# A nanobody against a Chitinibacteraceae transcriptional antiterminator

The target is a transcriptional antiterminator from Chitinibacteraceae, possibly a single domain of it: MTDYSPISCELHDYLEIACMHRYPLLVERREAPDCLGVALDVFGRHGGEYLRLSTRDGVLDVRLDNLVAITPTEEQARFGRVEYRI

The starting nanobody, numbered sequentially along its chain: QVQLVESGGGSVQAGGSLRLSCAASGNTSLIIEMGWFRQAPGKEREGVAALTTLFDSTYYADSVKGRFTVSLDNAKNTVYLQMNSLKPEDTALYYCAAEFVEKDRSGRKIKPKGYWGQGTQVTVSA

Structure prediction before any mutation:
């Protein structure tokens, strides 16, 4: 496990908006089950960037290159489902 | 998909207590809200108590506030309704309900989807 592929600036902006508003998100991930969590932070750490979520099972950090999509669960959210790939 | 199984209903005298349980299985990590509804004969179904799974938020119908307590055991995926100081007007069929999220048909929005248990009867005699 060594290489991280950065996501686009546009896709990064959606994560920042979600964190600013504390949106609850449906998070679709590569090779992991979908999860629900409140967007807390986007940050850098050794070798990658992460989305920090508050889930019912505690805090979860998802590396951004493992995101498939995020979807705010609130109807008034500023954006809908955003795909993170290709 | 989510499945809900209630238990704990029964008959009790006014002033008594009962504790209802609702065990959830399936995609329980995608549940955003769990709660209890009730329906008495000849009346419309009404919300009783609910909690959200991502926040420490609960709500109660005015008619049960202070007497009923809703709680969640995350490890068992089970929501409880503790019913104290029961009155004859609490007699009803009690349903567990959960709100689960899924993507809509276009894949661009999420679509809340409700799941219901079979119901458990609570009868409070004067």
């Amino acid at each position: 496990m060594t290489d991280y592929s950065p996501i686009s600036c546009e896709l990064h902006d959606y994560l920042e908006i979600a964190c600013m508003h504390r949106y609850p998100l449906l998070v679709e991930r590569r090779e992991a089950p979908d999860c629900l969590g409140v967007a807390l932070d986007v940050f850098g750490r050794h070798g990658g960037e992460y989305l920090r979520l508050s889930t019912r099972d505690g805090v979860l950090d998802v590396r951004l290159d493992n995101l498939v999509a995020i979807t705010p669960t609130e109807e008034q959210a500023r954006f809908g489902r955003v795909e993170y790939r290709i | 998909q989510v499945q809900l199984v209630e238990s704990g209903g029964g008959s009790v005298q006014a002033g008594g207590s009962l504790r209802l349980s609702c065990a959830a299985s399936g995609n329980t990590s995608l549940i955003i809200e769990m709660g209890w509804f009730r329906q008495a004969p000849g009346k419309e179904r009404e919300g009783v108590a609910a909690l959200t799974t991502l926040f420490d938020s609960t709500y109660y119908a005015d008619s049960v506030k202070g007497r009923f307590t809703v709680s969640l055991d995350n490890a068992k995926n089970t929501v409880y309704l503790q019913m104290n100081s029961l009155k004859p007007e609490d007699t009803a069929l009690y349903y567990c309900a959960a709100e689960f999220v899924e993507k809509d048909r276009s894949g661009r929005k999420i679509k809340p989807k409700g799941y219901w248990g079979q119901g458990t009867q609570v009868t409070v005699s004067a």

All structures and binding effects here are computed rather than measured, and could be mistaken.

## The strand around target L36

The first mutant carries L to W at position 30 and L to Y at position 54, and is predicted to bind more weakly than the starting design, which stays. In CDR1, L30 lies against target D34, C35 and L36; in CDR2, L54 covers target L36, G37, V38 and T55. The mutant has no reliable pose, perhaps because rings fit poorly so close to the strand.

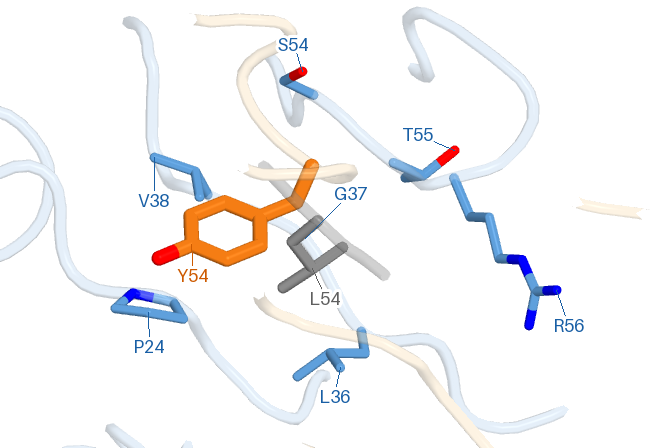
L to Y at position 54 near target L36, G37, V38 and T55, with the old side chain gray, the new one orange and target residues blue. Only one of the repeated predictions is pictured each time, with dashes for its possible hydrogen bonds; a bond that most other predictions lack is treated as absent in the text.

Changing T to E at position 28, S to G at 29, L to H at 54 and K to D at 109 is expected to leave the nanobody far less able to bind. The backbone of T28 hydrogen-bonds to target R56, while S29 only brushes the target and K109 makes no lasting contact. No convincing pose emerges; polar histidine may be a poor partner for L54's largely nonpolar patch.

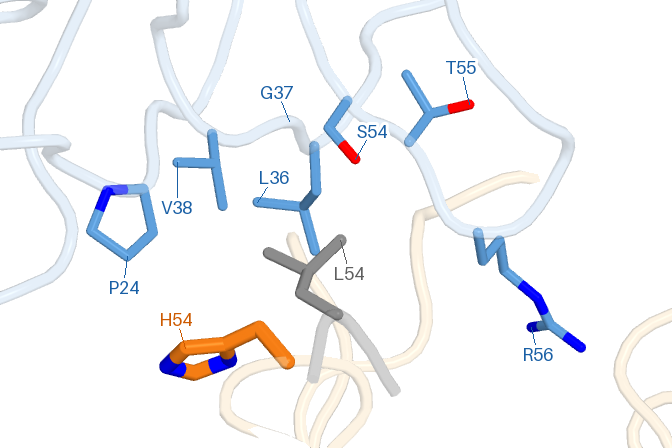
L to H at position 54, overlaid on the earlier pose, near target L36, V38 and T55.

For L to I at position 30 with I to Q at 110, the prediction is a large loss of affinity. I110, in CDR3, rests on target L26, T71 and T73. Glutamine brings an amide to that spot, and isoleucine moves the branch at 30 closer to the backbone. Either could explain why the mutant cannot be placed with confidence.

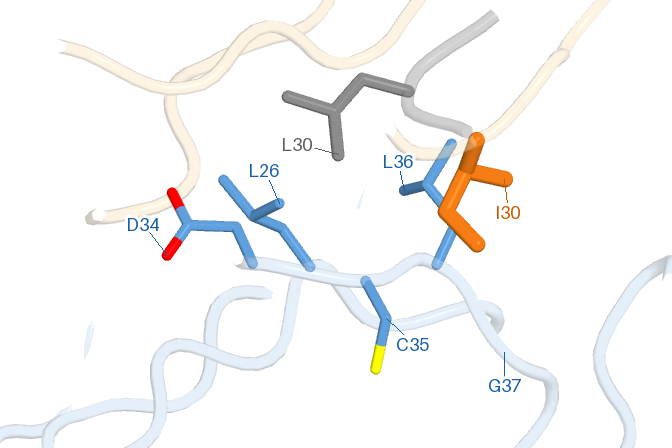
L to I at position 30, overlaid on the earlier pose, near target D34, C35 and L36.

With T to W at position 28, S to V at 29, V to Y at 101 and R to F at 108, the starting design is expected to remain much the better binder. In CDR3, V101 sits against target L26 and L36, and R108 forms a backbone-to-backbone hydrogen bond with target R81. Three new rings may be too much bulk, but the pose is too uncertain to tell.

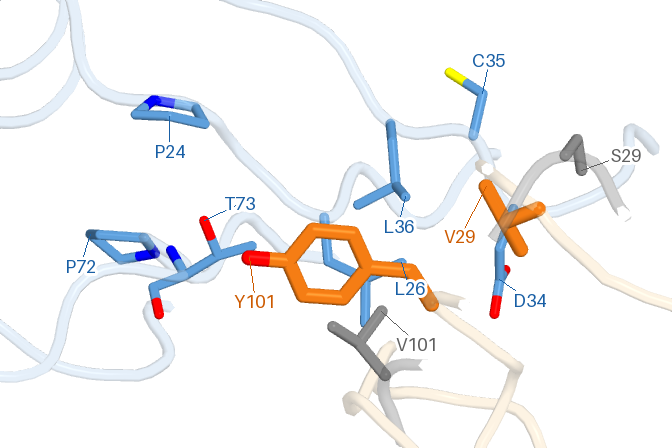
V to Y at position 101 and S to V at 29, overlaid on the earlier pose, near target L26, D34 and L36.

## CDR2 and CDR3 on the target's strands and loops

A mutant with S to T at position 29, T to S at 53, F to M at 55 and R to H at 108 is predicted to bind far more weakly. T53 only grazes target R56, whereas F55 lies on target P24 and V38. There is no dependable pose, and the old contacts do not single out a cause.

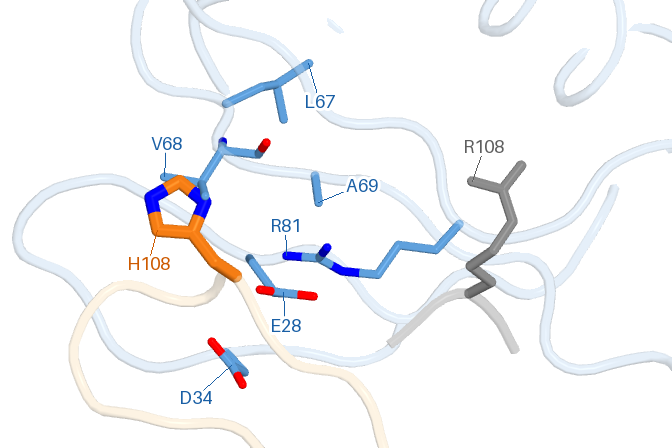
R to H at position 108, overlaid on the earlier pose, near target E28, D34 and R81.

Together, L to H at position 30, L to N at 54, V to Q at 101 and I to Y at 110 are expected to weaken binding greatly. All four original side chains are aliphatic and touch target L26 or L36. Burying polar groups there would cost them their water, a plausible reason why no clear pose is found.

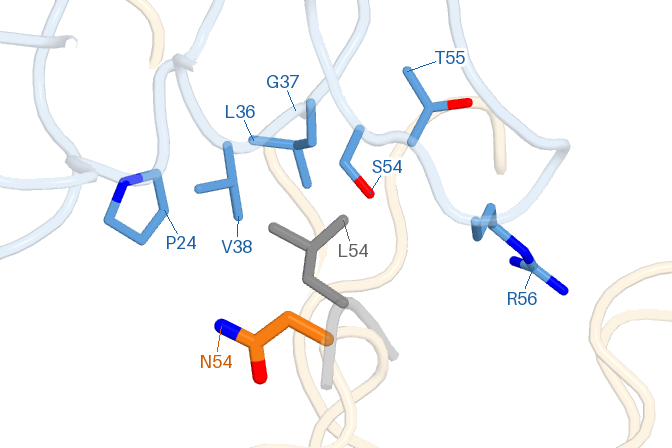
L to N at position 54, overlaid on the earlier pose, near target L36, G37 and V38.

Next come L to F at position 30, V to W at 101 and K to D at 103, with a large predicted drop in affinity. K103 forms a salt bridge with target E28, although it also lies near the positive target R81. Aspartate would face a like charge in E28, and the two rings might crowd target L36. The mutant's placement is unresolved.

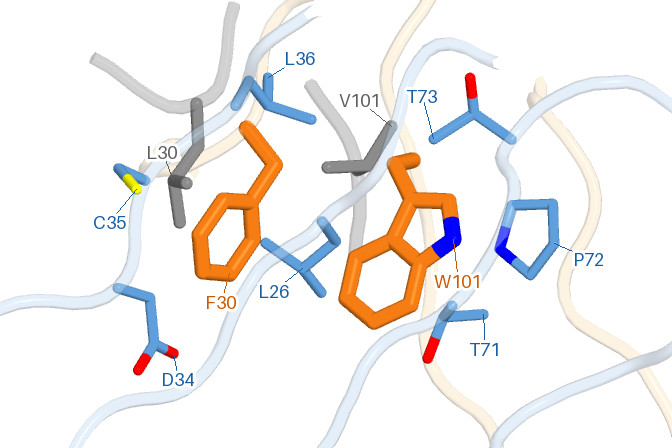
L to F at position 30 and V to W at 101, near target L26, D34 and L36.

After S to A at position 29, I to V at 31, I to L at 32 and R to K at 108, the starting design is predicted to stay far ahead. Of the three CDR1 residues, only I32 sits firmly on target L36. These are conservative mutations, yet no trustworthy pose results, and the contacts do not explain why.

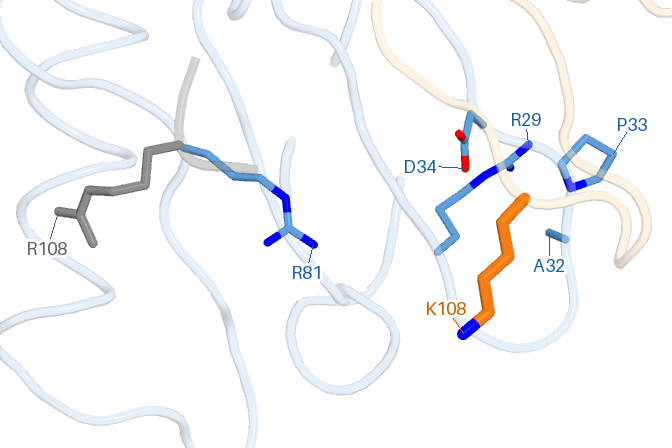
R to K at position 108, overlaid on the earlier pose, near target D34 and R81.

## Target T73, R56 and their neighbors

The mutant with I to L at position 32, T to I at 53, R to F at 105 and G to K at 107 is predicted to bind more strongly, and becomes the best design so far. L32 keeps target L36 and now also reaches T73. Where threonine only grazed target R56, I53 settles against it, presumably using the arginine's hydrocarbon stem. Neither F105 nor K107 makes a steady contact, though R108 now leans on target R81. The credit cannot be divided, but leucine at 32, shared with the previous mutant, is evidently tolerated.

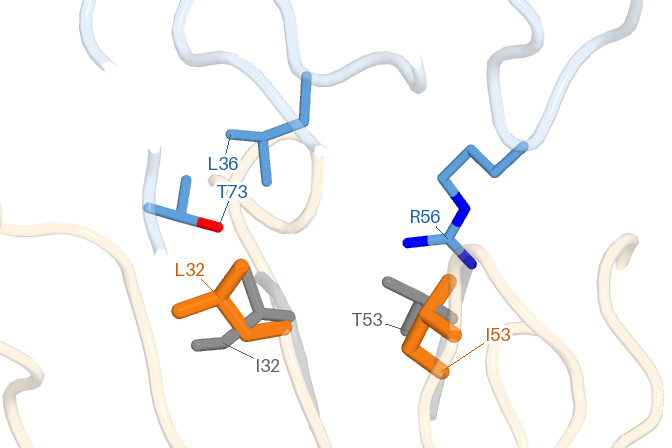
I to L at position 32 and T to I at 53, with target L36, R56 and T73.

On this new background, L to I at position 30, L to V at 32 and P to L at 112 are expected to leave the nanobody much less able to bind. L30 touches target C35 and L36 here, and P112 has no regular partner. The pose is uncertain; valine may be too short to span target L36 and T73, and losing proline could loosen CDR3.

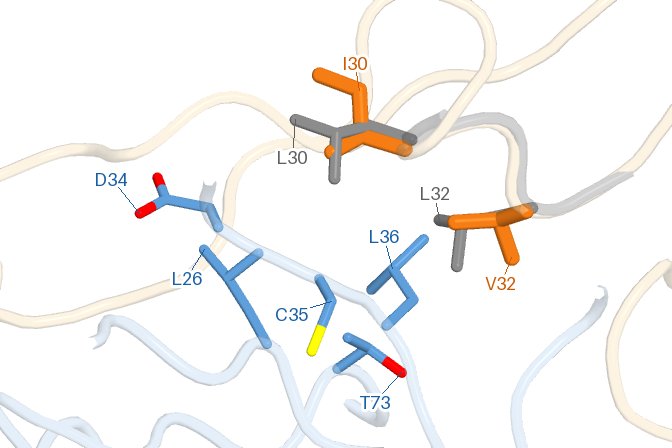
L to I at position 30 and L to V at 32, near target C35, L36 and T73.

For L to Y at position 30, L to K at 32, F to N at 55 and K to R at 103, the computed outcome is a large loss of affinity. K103 now touches target L26 and bridges to both E28 and D34. Arginine keeps that charge, so lysine against target L36 may be the greater liability, though no reliable pose confirms it.

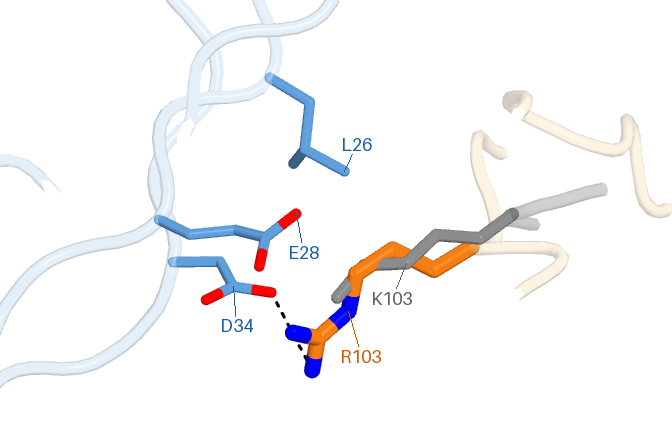
K to R at position 103, near target L26, E28 and D34.

With L to M at position 30, L to Y at 32, L to R at 54 and R to K at 108, the best design so far is expected to remain far stronger. The mutant has no credible pose. It brings a charge to the patch from target P24 to V38 that L54 covers, and may disturb R108's hydrogen bonds to target R81 and salt bridge with E83.

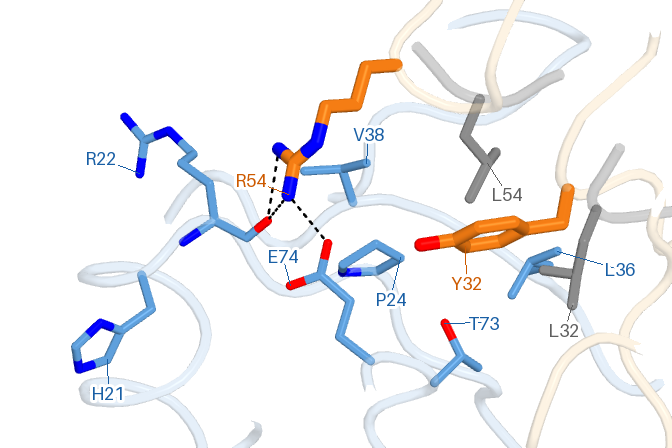
L to R at position 54 and L to Y at 32, near target P24, L36, V38 and T73.

A mutant with L to I at position 30 and L to E at 54 is predicted to bind much more weakly, again without a settled pose. A carboxylate gains little from target P24, L36 and V38. Still, every mutant with isoleucine at 30 has fared badly, so glutamate cannot take all the blame.

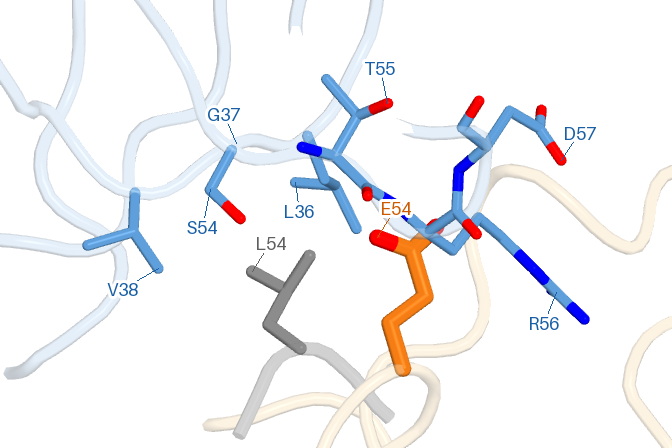
L to E at position 54, overlaid on the earlier pose, near target L36, V38 and R56.

## The acidic pair and the loop from target E75 to R81

Changing T to F at position 28, L to N at 32 and K to E at 103 is expected to impair binding severely. No firm pose is available, but glutamate would presumably turn the salt bridges with target E28 and D34 into repulsion. Asparagine also offers target L36 less hydrocarbon than leucine does.

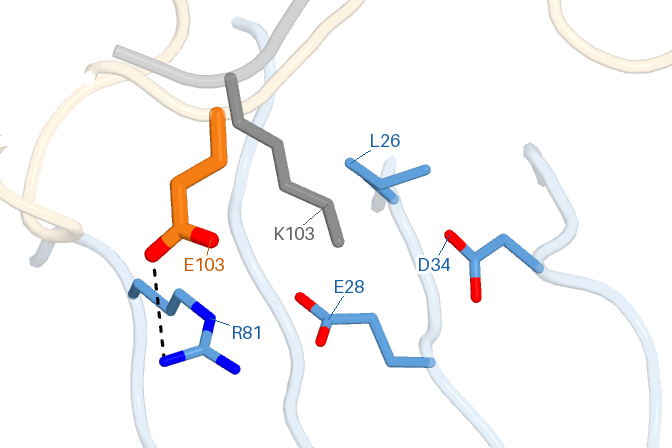
K to E at position 103, near target E28, D34 and R81.

For R to G at position 108 with K to R at 109, the prediction is a gain of affinity, making this the best design so far. G108 gives up arginine's side-chain contacts, including the salt bridge to target E83, but keeps the backbone hydrogen bond to R81 and removes a like charge beside it. K109 only skimmed target T71 and E75; R109 hydrogen-bonds to the backbone of target E75, A77 and F79 and lies against F79 and G80. Its guanidinium can serve several carbonyls at once, and glycine may help the loop adjust. F105 also gains contact with target L26 and T71, and K103 with D34.

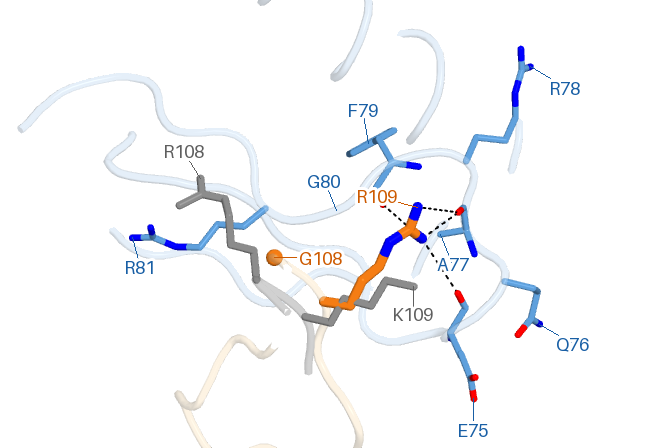
R to G at position 108 and K to R at 109, with target E75, A77, F79, G80 and R81.

## The surface around target P24, L26 and L36

After L to Q at position 30, F to D at 55 and I to F at 110, the best design so far is predicted to keep a wide lead. Polar groups now replace the side chains on target L36, P24 and V38, and a ring may not fit I110's place on L26, T71 and T73. The mutant yields no usable pose.

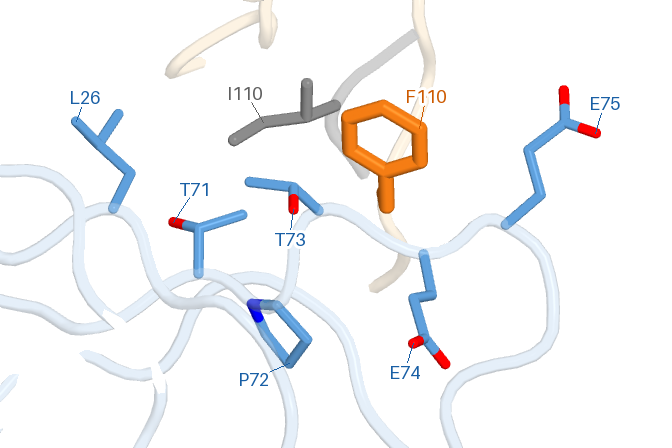
I to F at position 110, near target L26, T71 and T73.

The mutant with E to T at position 33, F to L at 55 and F to R at 100 is predicted to bind more strongly, and takes over as the best design so far. Positions 33 and 100 make no steady contact before or after, and L55 only brushes target R22, P24, V38 and E74. L30 gains target L26 and framework N74 comes to rest on R56, while V101 leaves L36. These contacts do not clearly explain the gain, but a ring at 55 appears dispensable.

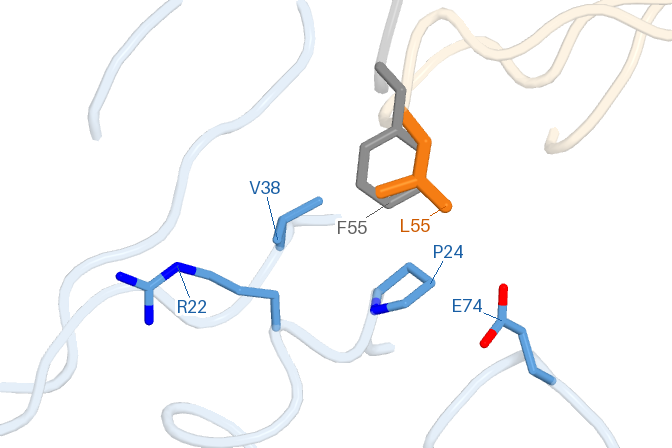
F to L at position 55, near target R22, P24, V38 and E74.

Combining L to Y at position 30 with I to T at 53 is expected to leave the nanobody far less able to bind. L30 touches target L26, D34, C35 and L36, whereas Y30 keeps only D34, and T53 has just a glancing contact with R56. V101 regains target L36, apparently too little to offset the lost hydrophobic contact.

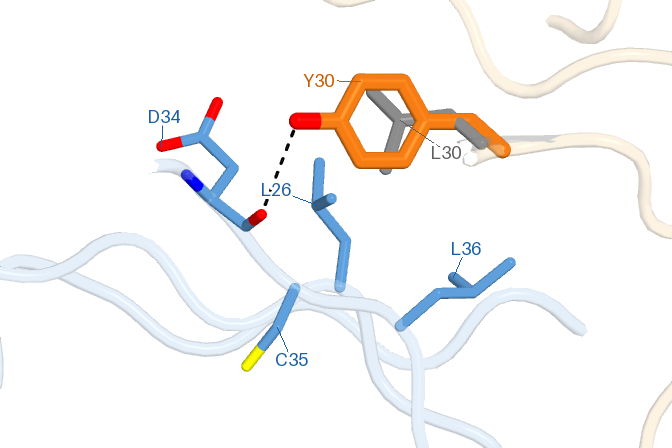
L to Y at position 30, near target L26, D34, C35 and L36.

For T to N at position 28 with L to W at 30, the predicted outcome is a large loss of affinity. N28 loses the backbone hydrogen bond to target R56, and W30 keeps L26, D34 and L36 but not C35. V101 shifts from target L26 to L36 and T73, and K103 no longer rests against D34. The large indole may be displacing its neighbors.

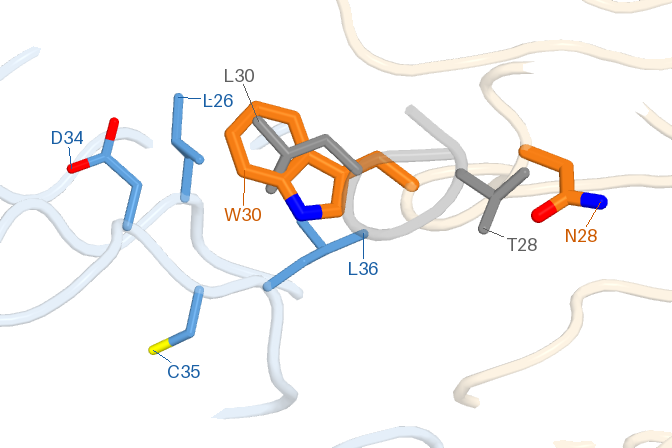
L to W at position 30 and T to N at 28, near target L26, D34, C35 and L36.

## What this target wants from a binder

The best design overall carries L32, T33, I53, L55, R100, F105, K107, G108 and R109. Its modelled interface is confident, and it is predicted to bind far better than the starting design.

Its sequence: QVQLVESGGGSVQAGGSLRLSCAASGNTSLILTMGWFRQAPGKEREGVAALTILLDSTYYADSVKGRFTVSLDNAKNTVYLQMNSLKPEDTALYYCAAERVEKDFSKGRIKPKGYWGQGTQVTVSA

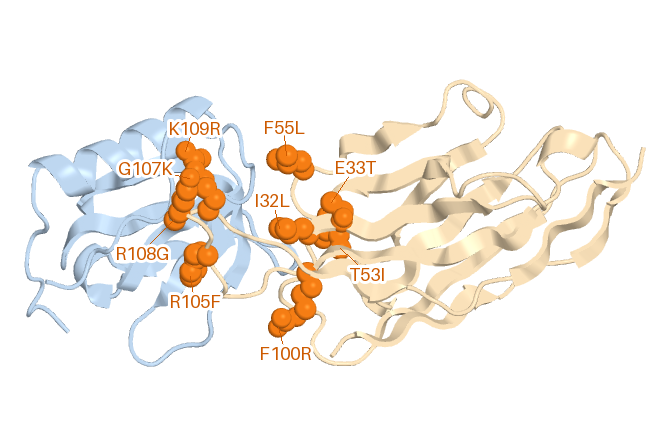
The whole final complex, with the target pale blue, the binder pale orange and side chains that differ from the start as orange spheres.

The predictions favor medium-sized aliphatic side chains around target L26 and L36: binder L30, L32, L54, V101 and I110, with F105 alongside on target L26, T71 and R81. Target R56 is held by binder I53, the backbone of T28, and framework N74 and N77. Lysine suits position 103, facing target E28 and D34. Glycine at 108 with arginine at 109 suits the backbone of the target loop from E75 to R81.

They disfavor rings, polar groups or charges at positions 30, 54, 101 and 110, and acids at 103. Even isoleucine or methionine at 30 appears only in mutants predicted to be much weaker. No mutation was tested alone, so these preferences are inferences from combinations.